# Antibody Fv substitutions against a Sphingomonas HTH HARE-type domain-containing protein

The target was an HTH HARE-type domain-containing protein from Sphingomonas sp. Leaf208.

Target sequence: MLDGCGTDNRNDLLIIAIEALLESGKYTGRDIVSAAVALGFKASHAGAILNANRGGNPARHRWQRGVEGVYYLHPVKMAA

Starting Fv, numbered sequentially along each chain: VH: QVQLQQPGTDLVKPGASVKLSCKASGYTFFFAVVHWVKQRPGQGLEWIGNILPFFGDTNQNEKFKNKATLTVDKSSSTAYMHLSSLTSEDSAVYYCAISRRGLVYWGQGTTLTVSS VL: DIVMTQSQKFMSTSVGDRVSVTCKASQNVGNNLAWYQQKPGQSPKALIYSASYRYSGVPDRFTGSGSGTDFTLTISDVQSEDLTEYFCEQNSGGRSTFGGGTKLEIK

Backbone model:
């Protein structure tokens, strides 16, 4: 299914998958990396993408690590 | 763009089971989160749970853990909710909804009537 | 669970008026708050996401505001088709809870 998404950018595919996970429930970094590996990504790649987009600034980051290591999405703004 | 098809009504007897369907159109089904929501007549909305099609992973309201089972068929882009041991308390409209990036699209709902 | 409270079950208004529907969360939900409109016999229609952003096609008279625990949906220049029911929803951590609803009625 990932191969039919209309993008070959594996970083973008991984971001999309992580965002879907975080929208659906509560997941730790370990849970997220495990899910990415199940989708065919290397653990190191998943960890790098997870960390690169983590932070407290919603303008710069897609998600943050919260209480007990559970990740959460920053609100996504859609252009009007 | 995103369309969700649910059967309009179902009439079942107490003690039976039913499998409600929610067919999505478009390739976004794979990356979406599919939610199920209950609304009893004249009452508010109650979240049942969700399922993530590309993982098959589910998150459920504990109230419904022993009532509802959520599955997907990725090849047909269809989500299912199985409701067991039906009682009159299960009579309601059941909506599926698809969310992606914080945006939500609702099906038309299935009206389930549990009556002797 | 995070409880969403809409303290007014019914509100009376007139066409052309400005009305505000409120919603209070039992815990801080940040901006993870949506507003829905529901007409009798229909599925919910999404109006606002992330507390303040309108869905495409939603008229400018619908405005969402607030963050954290206190949220408001404001309808300016109320139209006859707006005299229906409105719900808030939080979805922090993927687990949704809904307000009990507020029905706008003609004065």
């Amino acid at each position: 299914m990932l191969d039919g998404c209309g993008t070959d950018n594996r970083n973008d595919l991984l971001i999309i998958a992580i965002e879907a996970l975080l929208e659906s429930g509560k997941y730790t970094g370990r849970d997220i990396v495990s899910a990415a590996v199940a989708l065919g990504f290397k653990a190191s790649h998943a960890g790098a993408i997870l960390n690169a987009n983590r932070g407290g600034n919603p303008a710069r980051h897609r998600w943050q690590r919260g209480v007990e290591g559970v990740y959460y999405l920053h609100p996504v703004k859609m252009a009007a | 763009q995103v369309q969700l098809q649910q059967p309009g009504t179902d009439l079942v007897k107490p003690g039976a089971s039913v499998k409600l369907s929610c067919k999505a159109s478009g390739y976004t089904f794979f990356f979406a989160v599919v939610h199920w929501v209950k609304q009893r007549p004249g009452q508010g909305l109650e979240w049942i749970g969700n399922i993530l099609p590309f993982f098959g992973d589910t998150n459920q309201n504990e109230k419904f853990k022993n009532k509802a089972t959520l599955t997907v068929d990725k090849s047909s882009s269809t989500a299912y909710m199985h409701l067991s041991s039906l009682t009159s308390e299960d009579s309601a409209v059941y909506y599926c909804a698809i969310s992606r990036r914080g945006l939500v699209y609702w099906g038309q709902g299935t009206t389930l009537t549990v009556s002797s | 669970d995070i409880v969403m409270t809409q303290s007014q079950k019914f509100m009376s208004t007139s066409v052309g008026d400005r009305v505000s529907v409120t919603c209070k969360a039992s815990q801080n939900v940040g901006n993870n708050l949506a507003w829905y409109q529901q007409k009798p016999g229909q599925s919910p229609k999404a109006l606002i996401y992330s507390a303040s952003y309108r869905y495409s096609g939603v008229p400018d008279r619908f405005t969402g505001s607030g963050s954290g625990t206190d949220f408001t949906l404001t309808i300016s220049d109320v139209q006859s088709e707006d005299l229906t029911e409105y719900f808030c929803e939080q979805n922090s951590g993927g687990r949704s809870t809904f307000g009990g609803g507020t029905k706008l009625e003609i004065k």

All structures were modelled, and their effects on binding were predicted rather than measured.

## Heavy-chain F55L

In the starting design, heavy-chain Phe55 in CDR-H2 lay against target Leu21, Ala35 and Leu39. The F55L form was predicted to perform better against the target and became the best design so far. Of those partners Leu55 kept only Leu39, while light-chain Tyr49 gained contact with target Lys77. A smaller aliphatic side chain may have fitted this hydrophobic, helical surface more comfortably than a rigid ring.

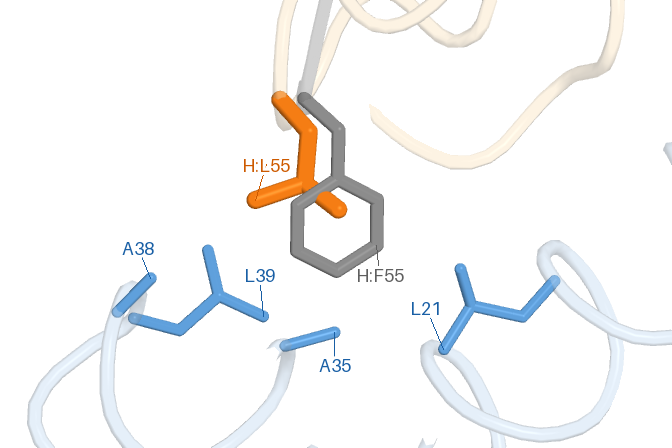
Heavy-chain F55L with target Leu21, Ala35, Ala38 and Leu39, showing the old side chain in gray, the new one in orange and target residues in blue. Here and below, any dashes link polar atoms that lie close in one sampled model; some don't hold up in repeat predictions, and the text doesn't count them.

## Heavy-chain F30Y + light-chain G93S

Heavy-chain Phe30 in CDR-H1 touched target Met1 and Leu2, and light-chain Gly93 in CDR-L3 made a backbone-to-backbone hydrogen bond with target Lys26. The pair did not move predicted binding and was not kept. Tyr30 retained only Met1, and Ser93 rested against Lys26 without the hydrogen bond, suggesting that the lost interactions mattered little.

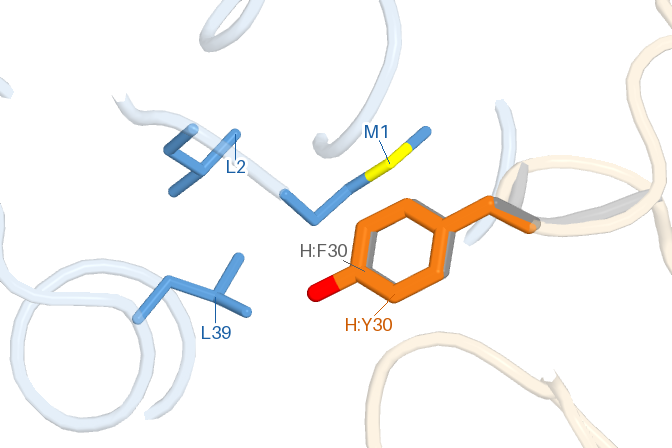
Heavy-chain F30Y with target Met1, Leu2 and Leu39.

## Light-chain S92Y

Light-chain Ser92 in CDR-L3 only grazed target Lys26. The candidate with S92Y was expected to bind about as avidly as the best design so far and was set aside. Tyr92 made fuller contact with Lys26, but leaning on a flexible lysine in a loop probably offered little.

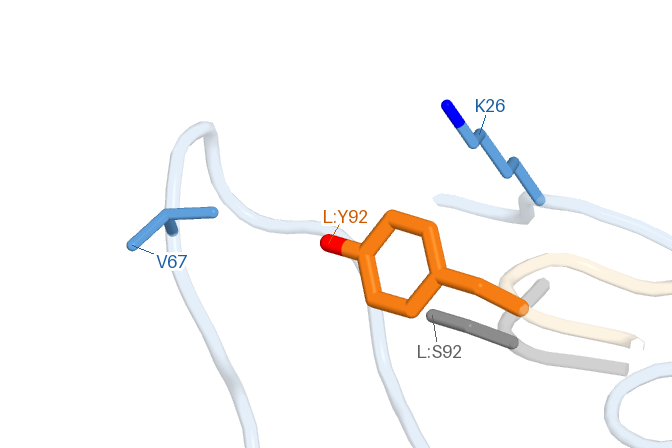
Light-chain S92Y with target Lys26 and Val67.

## Light-chain S56D

Light-chain Ser56 in CDR-L2 brushed target Ala79 and Ala80. The S56D form performed on a par with the best design so far in the predictions and was not adopted. Asp56 had just a glancing contact with Ala80, and its new charge found no salt-bridge partner.

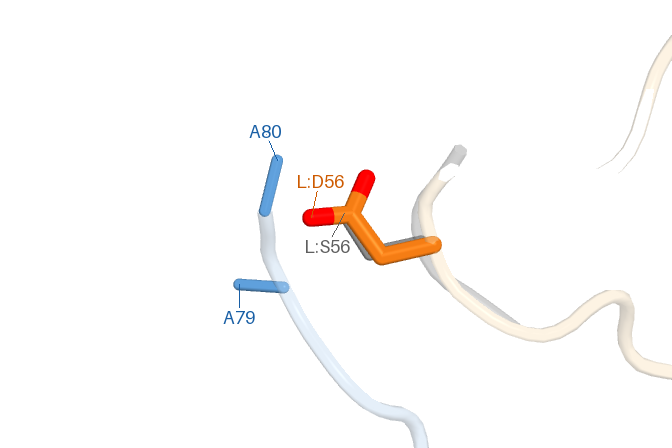
Light-chain S56D with target Ala79 and Ala80.

## Heavy-chain L52Y + light-chain Y49V

Heavy-chain Leu52 in CDR-H2 sat against target Leu21 and Ser24. Light-chain Tyr49, a framework residue, lay along target Val76, Lys77 and Met78 and hydrogen-bonded to the backbone of Val76 and Met78. Together the substitutions severely impaired predicted binding and were discarded.

Tyr52 touched only Ser24, and heavy-chain Asn50 lost its hydrogen bond to that residue's backbone. Val49, lacking a hydroxyl, kept only a nonpolar contact with Met78. Crowding at the target helix or the lost hydrogen bonds could each have contributed.

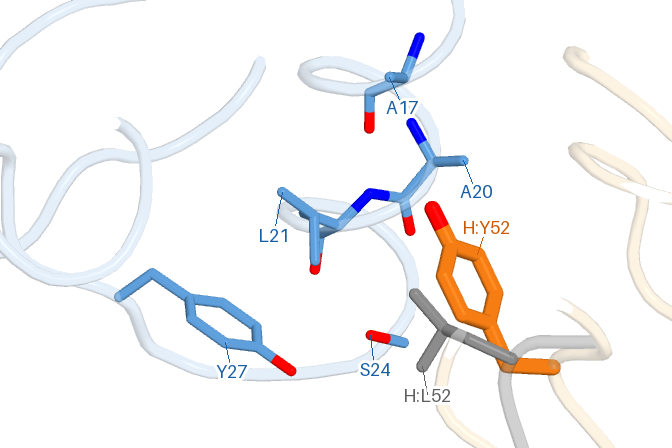
Heavy-chain L52Y with target Ala17, Ala20, Leu21, Ser24 and Tyr27.

## Heavy-chain R100S

Heavy-chain Arg100 in CDR-H3 made marginal contact with target Ile16 and Glu23. With R100S, the binder was expected to hold the target about as well as the best design so far, so Arg100 stayed. Ser100 still skimmed Glu23. The arginine had formed no salt bridge there, which may explain why its charge was dispensable.

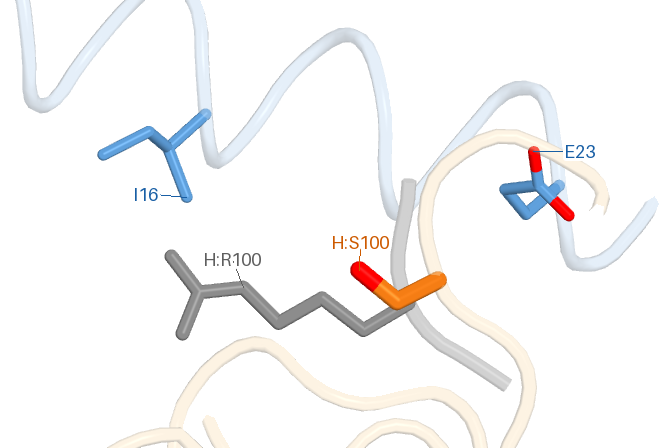
Heavy-chain R100S with target Ile16 and Glu23.

## Heavy-chain F54M + L103R

Heavy-chain Phe54 in CDR-H2 covered target Ala17, Ala20, Leu21 and Leu39, and heavy-chain Leu103 in CDR-H3 touched target Met78. This form was predicted to outperform the best design so far, and both substitutions were carried forward.

Met54 and Arg103 kept their predecessors' partners, and heavy-chain Phe31 gained contact with target Leu13. Flexible methionine may have followed the hydrophobic surface more closely, while arginine's aliphatic stem could stand in for leucine. Neither substitution could be credited alone.

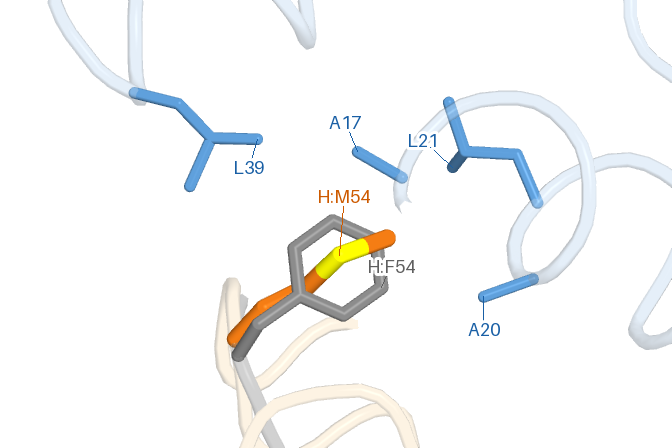
Heavy-chain F54M with target Ala17, Ala20, Leu21 and Leu39.

## Heavy-chain L52W + light-chain G93W

Heavy-chain Leu52 contacted target Leu21 and Ser24, while light-chain Gly93 lightly touched target Gly25 and Lys26. The double substitution sharply weakened predicted binding and was dropped.

Light-chain Trp93 lay against Lys26. Heavy-chain Trp52 reached target Ala17, Ala20 and Leu21 but left Ser24. Meanwhile heavy-chain Phe31 lost target Leu13 and Ala17, and heavy-chain Met54 lost Ala20. The bulky ring at 52 may have displaced its neighbors, although Trp93 could have shared the blame.

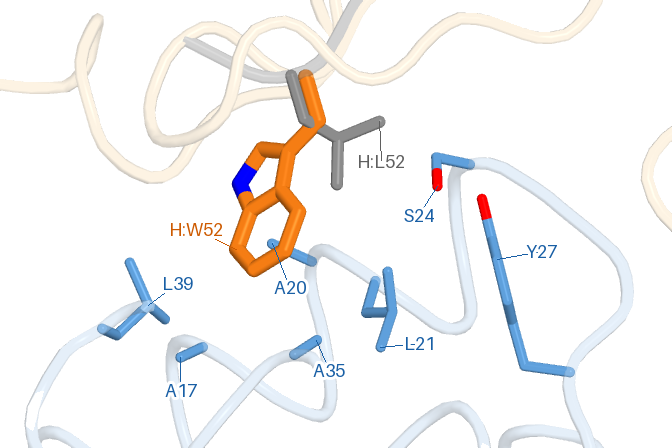
Heavy-chain L52W with nearby target residues, including Ala17, Ala20, Leu21 and Ser24.

## Heavy-chain R103L + light-chain Y49N

Heavy-chain Arg103 touched target Met78, and light-chain Tyr49 contacted target Val76 and Met78, hydrogen-bonding to their backbones. The candidate was expected to bind as avidly as the best design so far and did not replace it. Leu103 and Asn49 both touched Met78, but the hydrogen bonds were gone. Unless the two effects cancelled, neither those bonds nor the charge at 103 was essential.

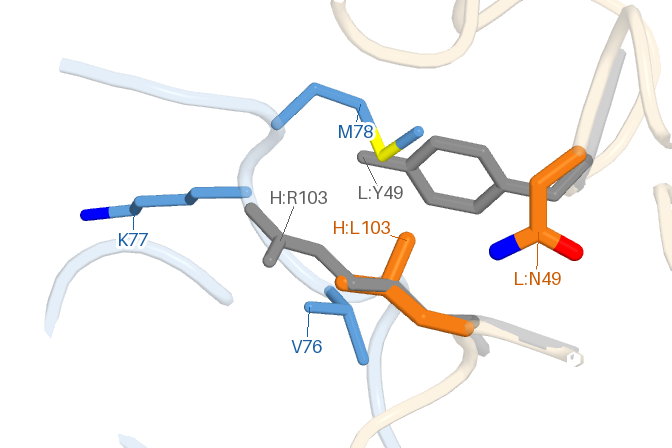
Light-chain Y49N and heavy-chain R103L with target Val76, Lys77 and Met78.

## Heavy-chain L52I

Heavy-chain Leu52 rested on target Leu21 and Ser24. The L52I form was predicted to perform far worse than the best design so far and was not kept. Ile52 retained both partners and added target Ala20, which heavy-chain Met54 lost. Isoleucine matches leucine in size and hydrophobicity but branches nearer the backbone, so this site appeared to demand a particular shape.

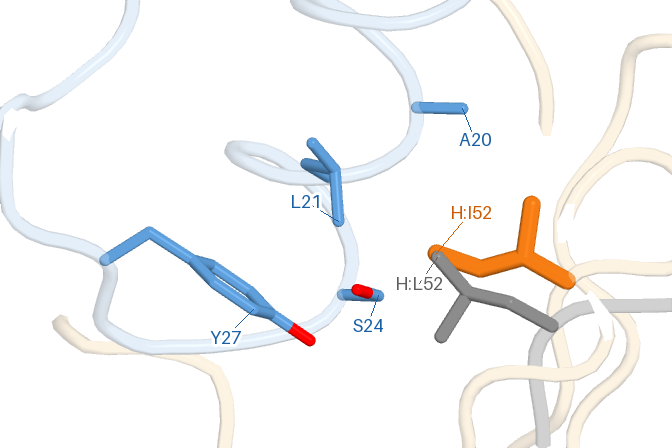
Heavy-chain L52I with target Ala20, Leu21, Ser24 and Tyr27.

## Heavy-chain S99R

Heavy-chain Ser99 in CDR-H3 hydrogen-bonded to target Glu23. S99R improved predicted binding and joined the best design so far.

Arg99 lay against Glu23 without that hydrogen bond. Target Ala20 moved from contact with heavy-chain Val33 and Met54 to heavy-chain Leu52, and heavy-chain Leu55 gained target Ala38. A positive charge beside the glutamate may have helped, although no salt bridge was modelled, and the shifted hydrophobic contacts may also have contributed.

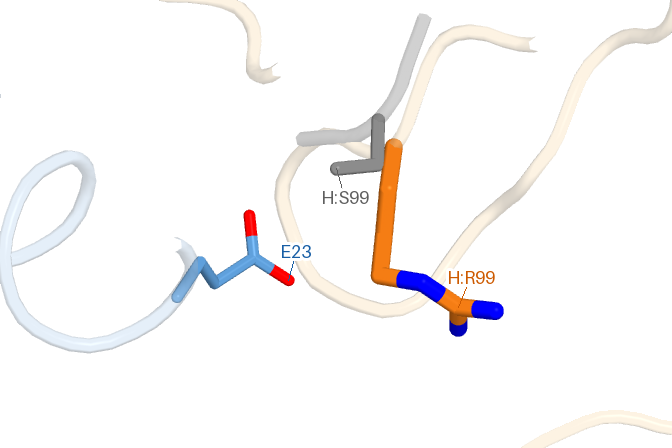
Heavy-chain S99R with target Glu23.

## Heavy-chain L52Y

Heavy-chain Leu52 now touched target Ala20, Leu21 and Ser24. The binder with L52Y alone was expected to bind far less avidly than the best design so far and was discarded. Its placement on the target was too uncertain for contacts to be read. Tyrosine was thus damaging without light-chain Y49V, consistent with a site closely fitted to leucine.

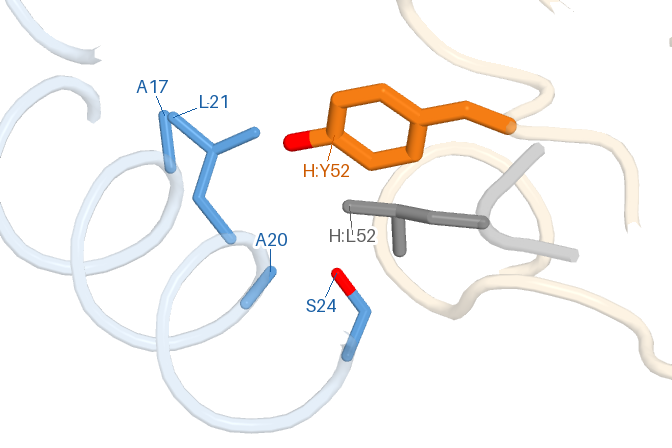
Heavy-chain L52Y with target Ala17, Ala20, Leu21 and Ser24.

## Heavy-chain G56D + light-chain S92Y

Neither heavy-chain Gly56 in CDR-H2 nor light-chain Ser92 had a consistent contact with the target. This form performed worse than the best design so far in the predictions and was set aside.

Tyr92 again met target Lys26, Asp56 found no stable partner, and heavy-chain Leu55 lost target Ala38. Since S92Y had been neutral in an earlier design, G56D was the likelier cause, perhaps because the loop needed glycine's backbone freedom.

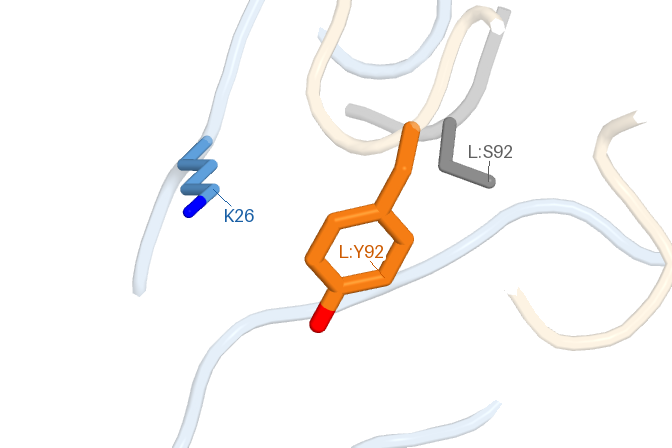
Light-chain S92Y with target Lys26.

## Heavy-chain F30Y + L55F

Heavy-chain Phe30 now touched target Leu39, and heavy-chain Leu55 contacted target Ala35, Ala38 and Leu39. The pair greatly impaired predicted binding and was not adopted.

Tyr30 kept Leu39 and Phe55 added target Leu21, but heavy-chain Asn50 lost its hydrogen bond to the target Ser24 backbone. The restored ring at 55 may have pushed CDR-H2 out of position, in keeping with the earlier preference for leucine, though a cost from Tyr30 could not be excluded.

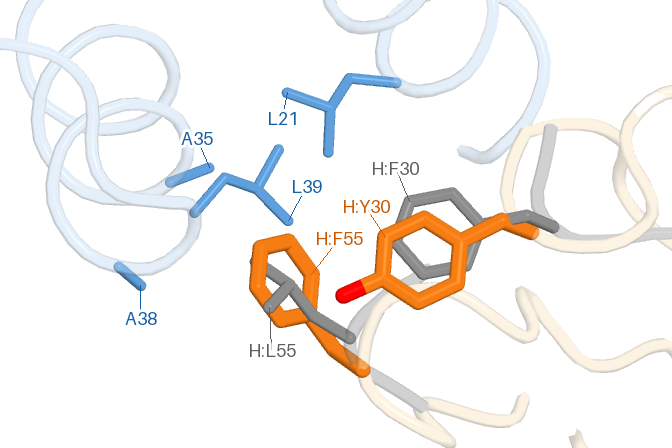
Heavy-chain L55F and F30Y with target Leu21, Ala35, Ala38 and Leu39.

## Heavy-chain V104T

Heavy-chain Val104 in CDR-H3 made no lasting contact with the target. The V104T candidate was expected to match the best design so far in binding and was not kept. Thr104 also stayed clear of the target, so this similarly shaped replacement probably disturbed little.

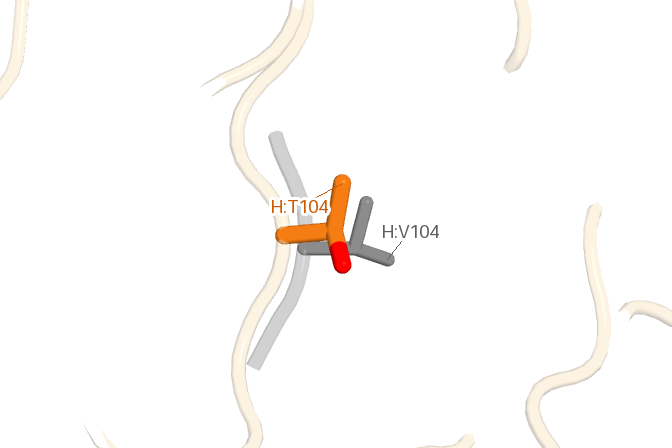
Heavy-chain V104T, with no target residue close enough to be drawn.

## Light-chain G93Y

Light-chain Gly93 skimmed target Ser24, Gly25 and Lys26. The G93Y form was predicted to perform on a par with the best design so far and was not carried forward. Tyr93 reached target Lys26, Val70 and Tyr72, and heavy-chain Asp57 gained a hydrogen bond to target Tyr27. The contacts did not explain why this brought no gain.

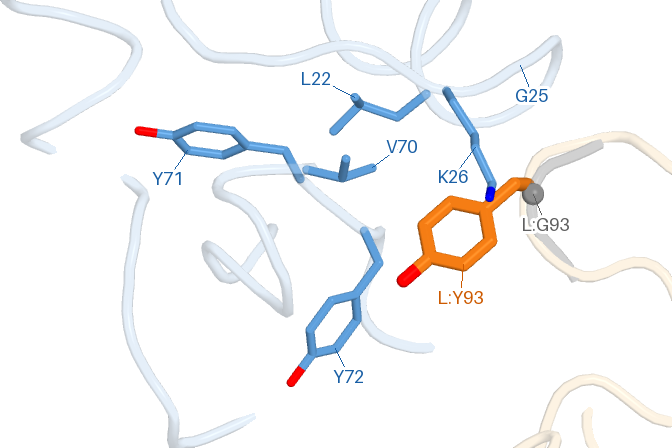
Light-chain G93Y with nearby target residues, including Lys26, Val70 and Tyr72.

## The final design

The best design overall carried heavy-chain F54M + F55L + S99R + L103R and an unchanged light chain. It was predicted to bind far better than the starting design, with a confidently modelled interface.

Final Fv: VH: QVQLQQPGTDLVKPGASVKLSCKASGYTFFFAVVHWVKQRPGQGLEWIGNILPMLGDTNQNEKFKNKATLTVDKSSSTAYMHLSSLTSEDSAVYYCAIRRRGRVYWGQGTTLTVSS VL: DIVMTQSQKFMSTSVGDRVSVTCKASQNVGNNLAWYQQKPGQSPKALIYSASYRYSGVPDRFTGSGSGTDFTLTISDVQSEDLTEYFCEQNSGGRSTFGGGTKLEIK

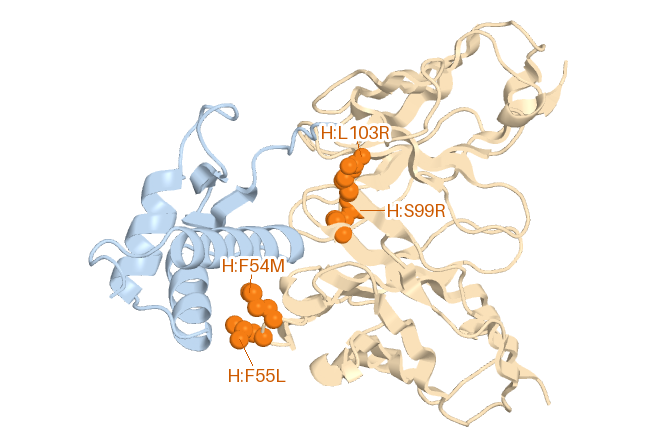
The final complex, with the target pale blue, the binder pale orange and the side chains that differ from the start as orange spheres.

## What the target wants from a binder

The predictions favored a close hydrophobic fit to the helical surface formed by target Ala17, Ala20, Leu21, Ala35, Ala38 and Leu39. Heavy-chain CDR-H2 supplied this, flanked by Phe30 and Phe31 in CDR-H1. Leucine was strongly preferred at heavy-chain 52 and also beat phenylalanine at 55. Methionine suited 54, though it was introduced only alongside L103R.

In the final model, heavy-chain Asn50 and Asn59 hydrogen-bonded to the target Ser24 backbone, and the backbones of heavy-chain Arg101 and Gly102 to target Glu23. Beside that glutamate, arginine was favored over serine at heavy-chain 99. Near target Met78, heavy-chain 103 appeared to accept leucine or arginine, and light-chain 49 tyrosine or asparagine.

The predictions argued against aromatic residues or isoleucine at heavy-chain 52, phenylalanine at 55 and, less certainly, aspartate in place of heavy-chain Gly56. Extending light-chain CDR-L3 side chains toward target Lys26 brought no predicted benefit, and the fit of CDR-H2 appeared to matter more than added contact.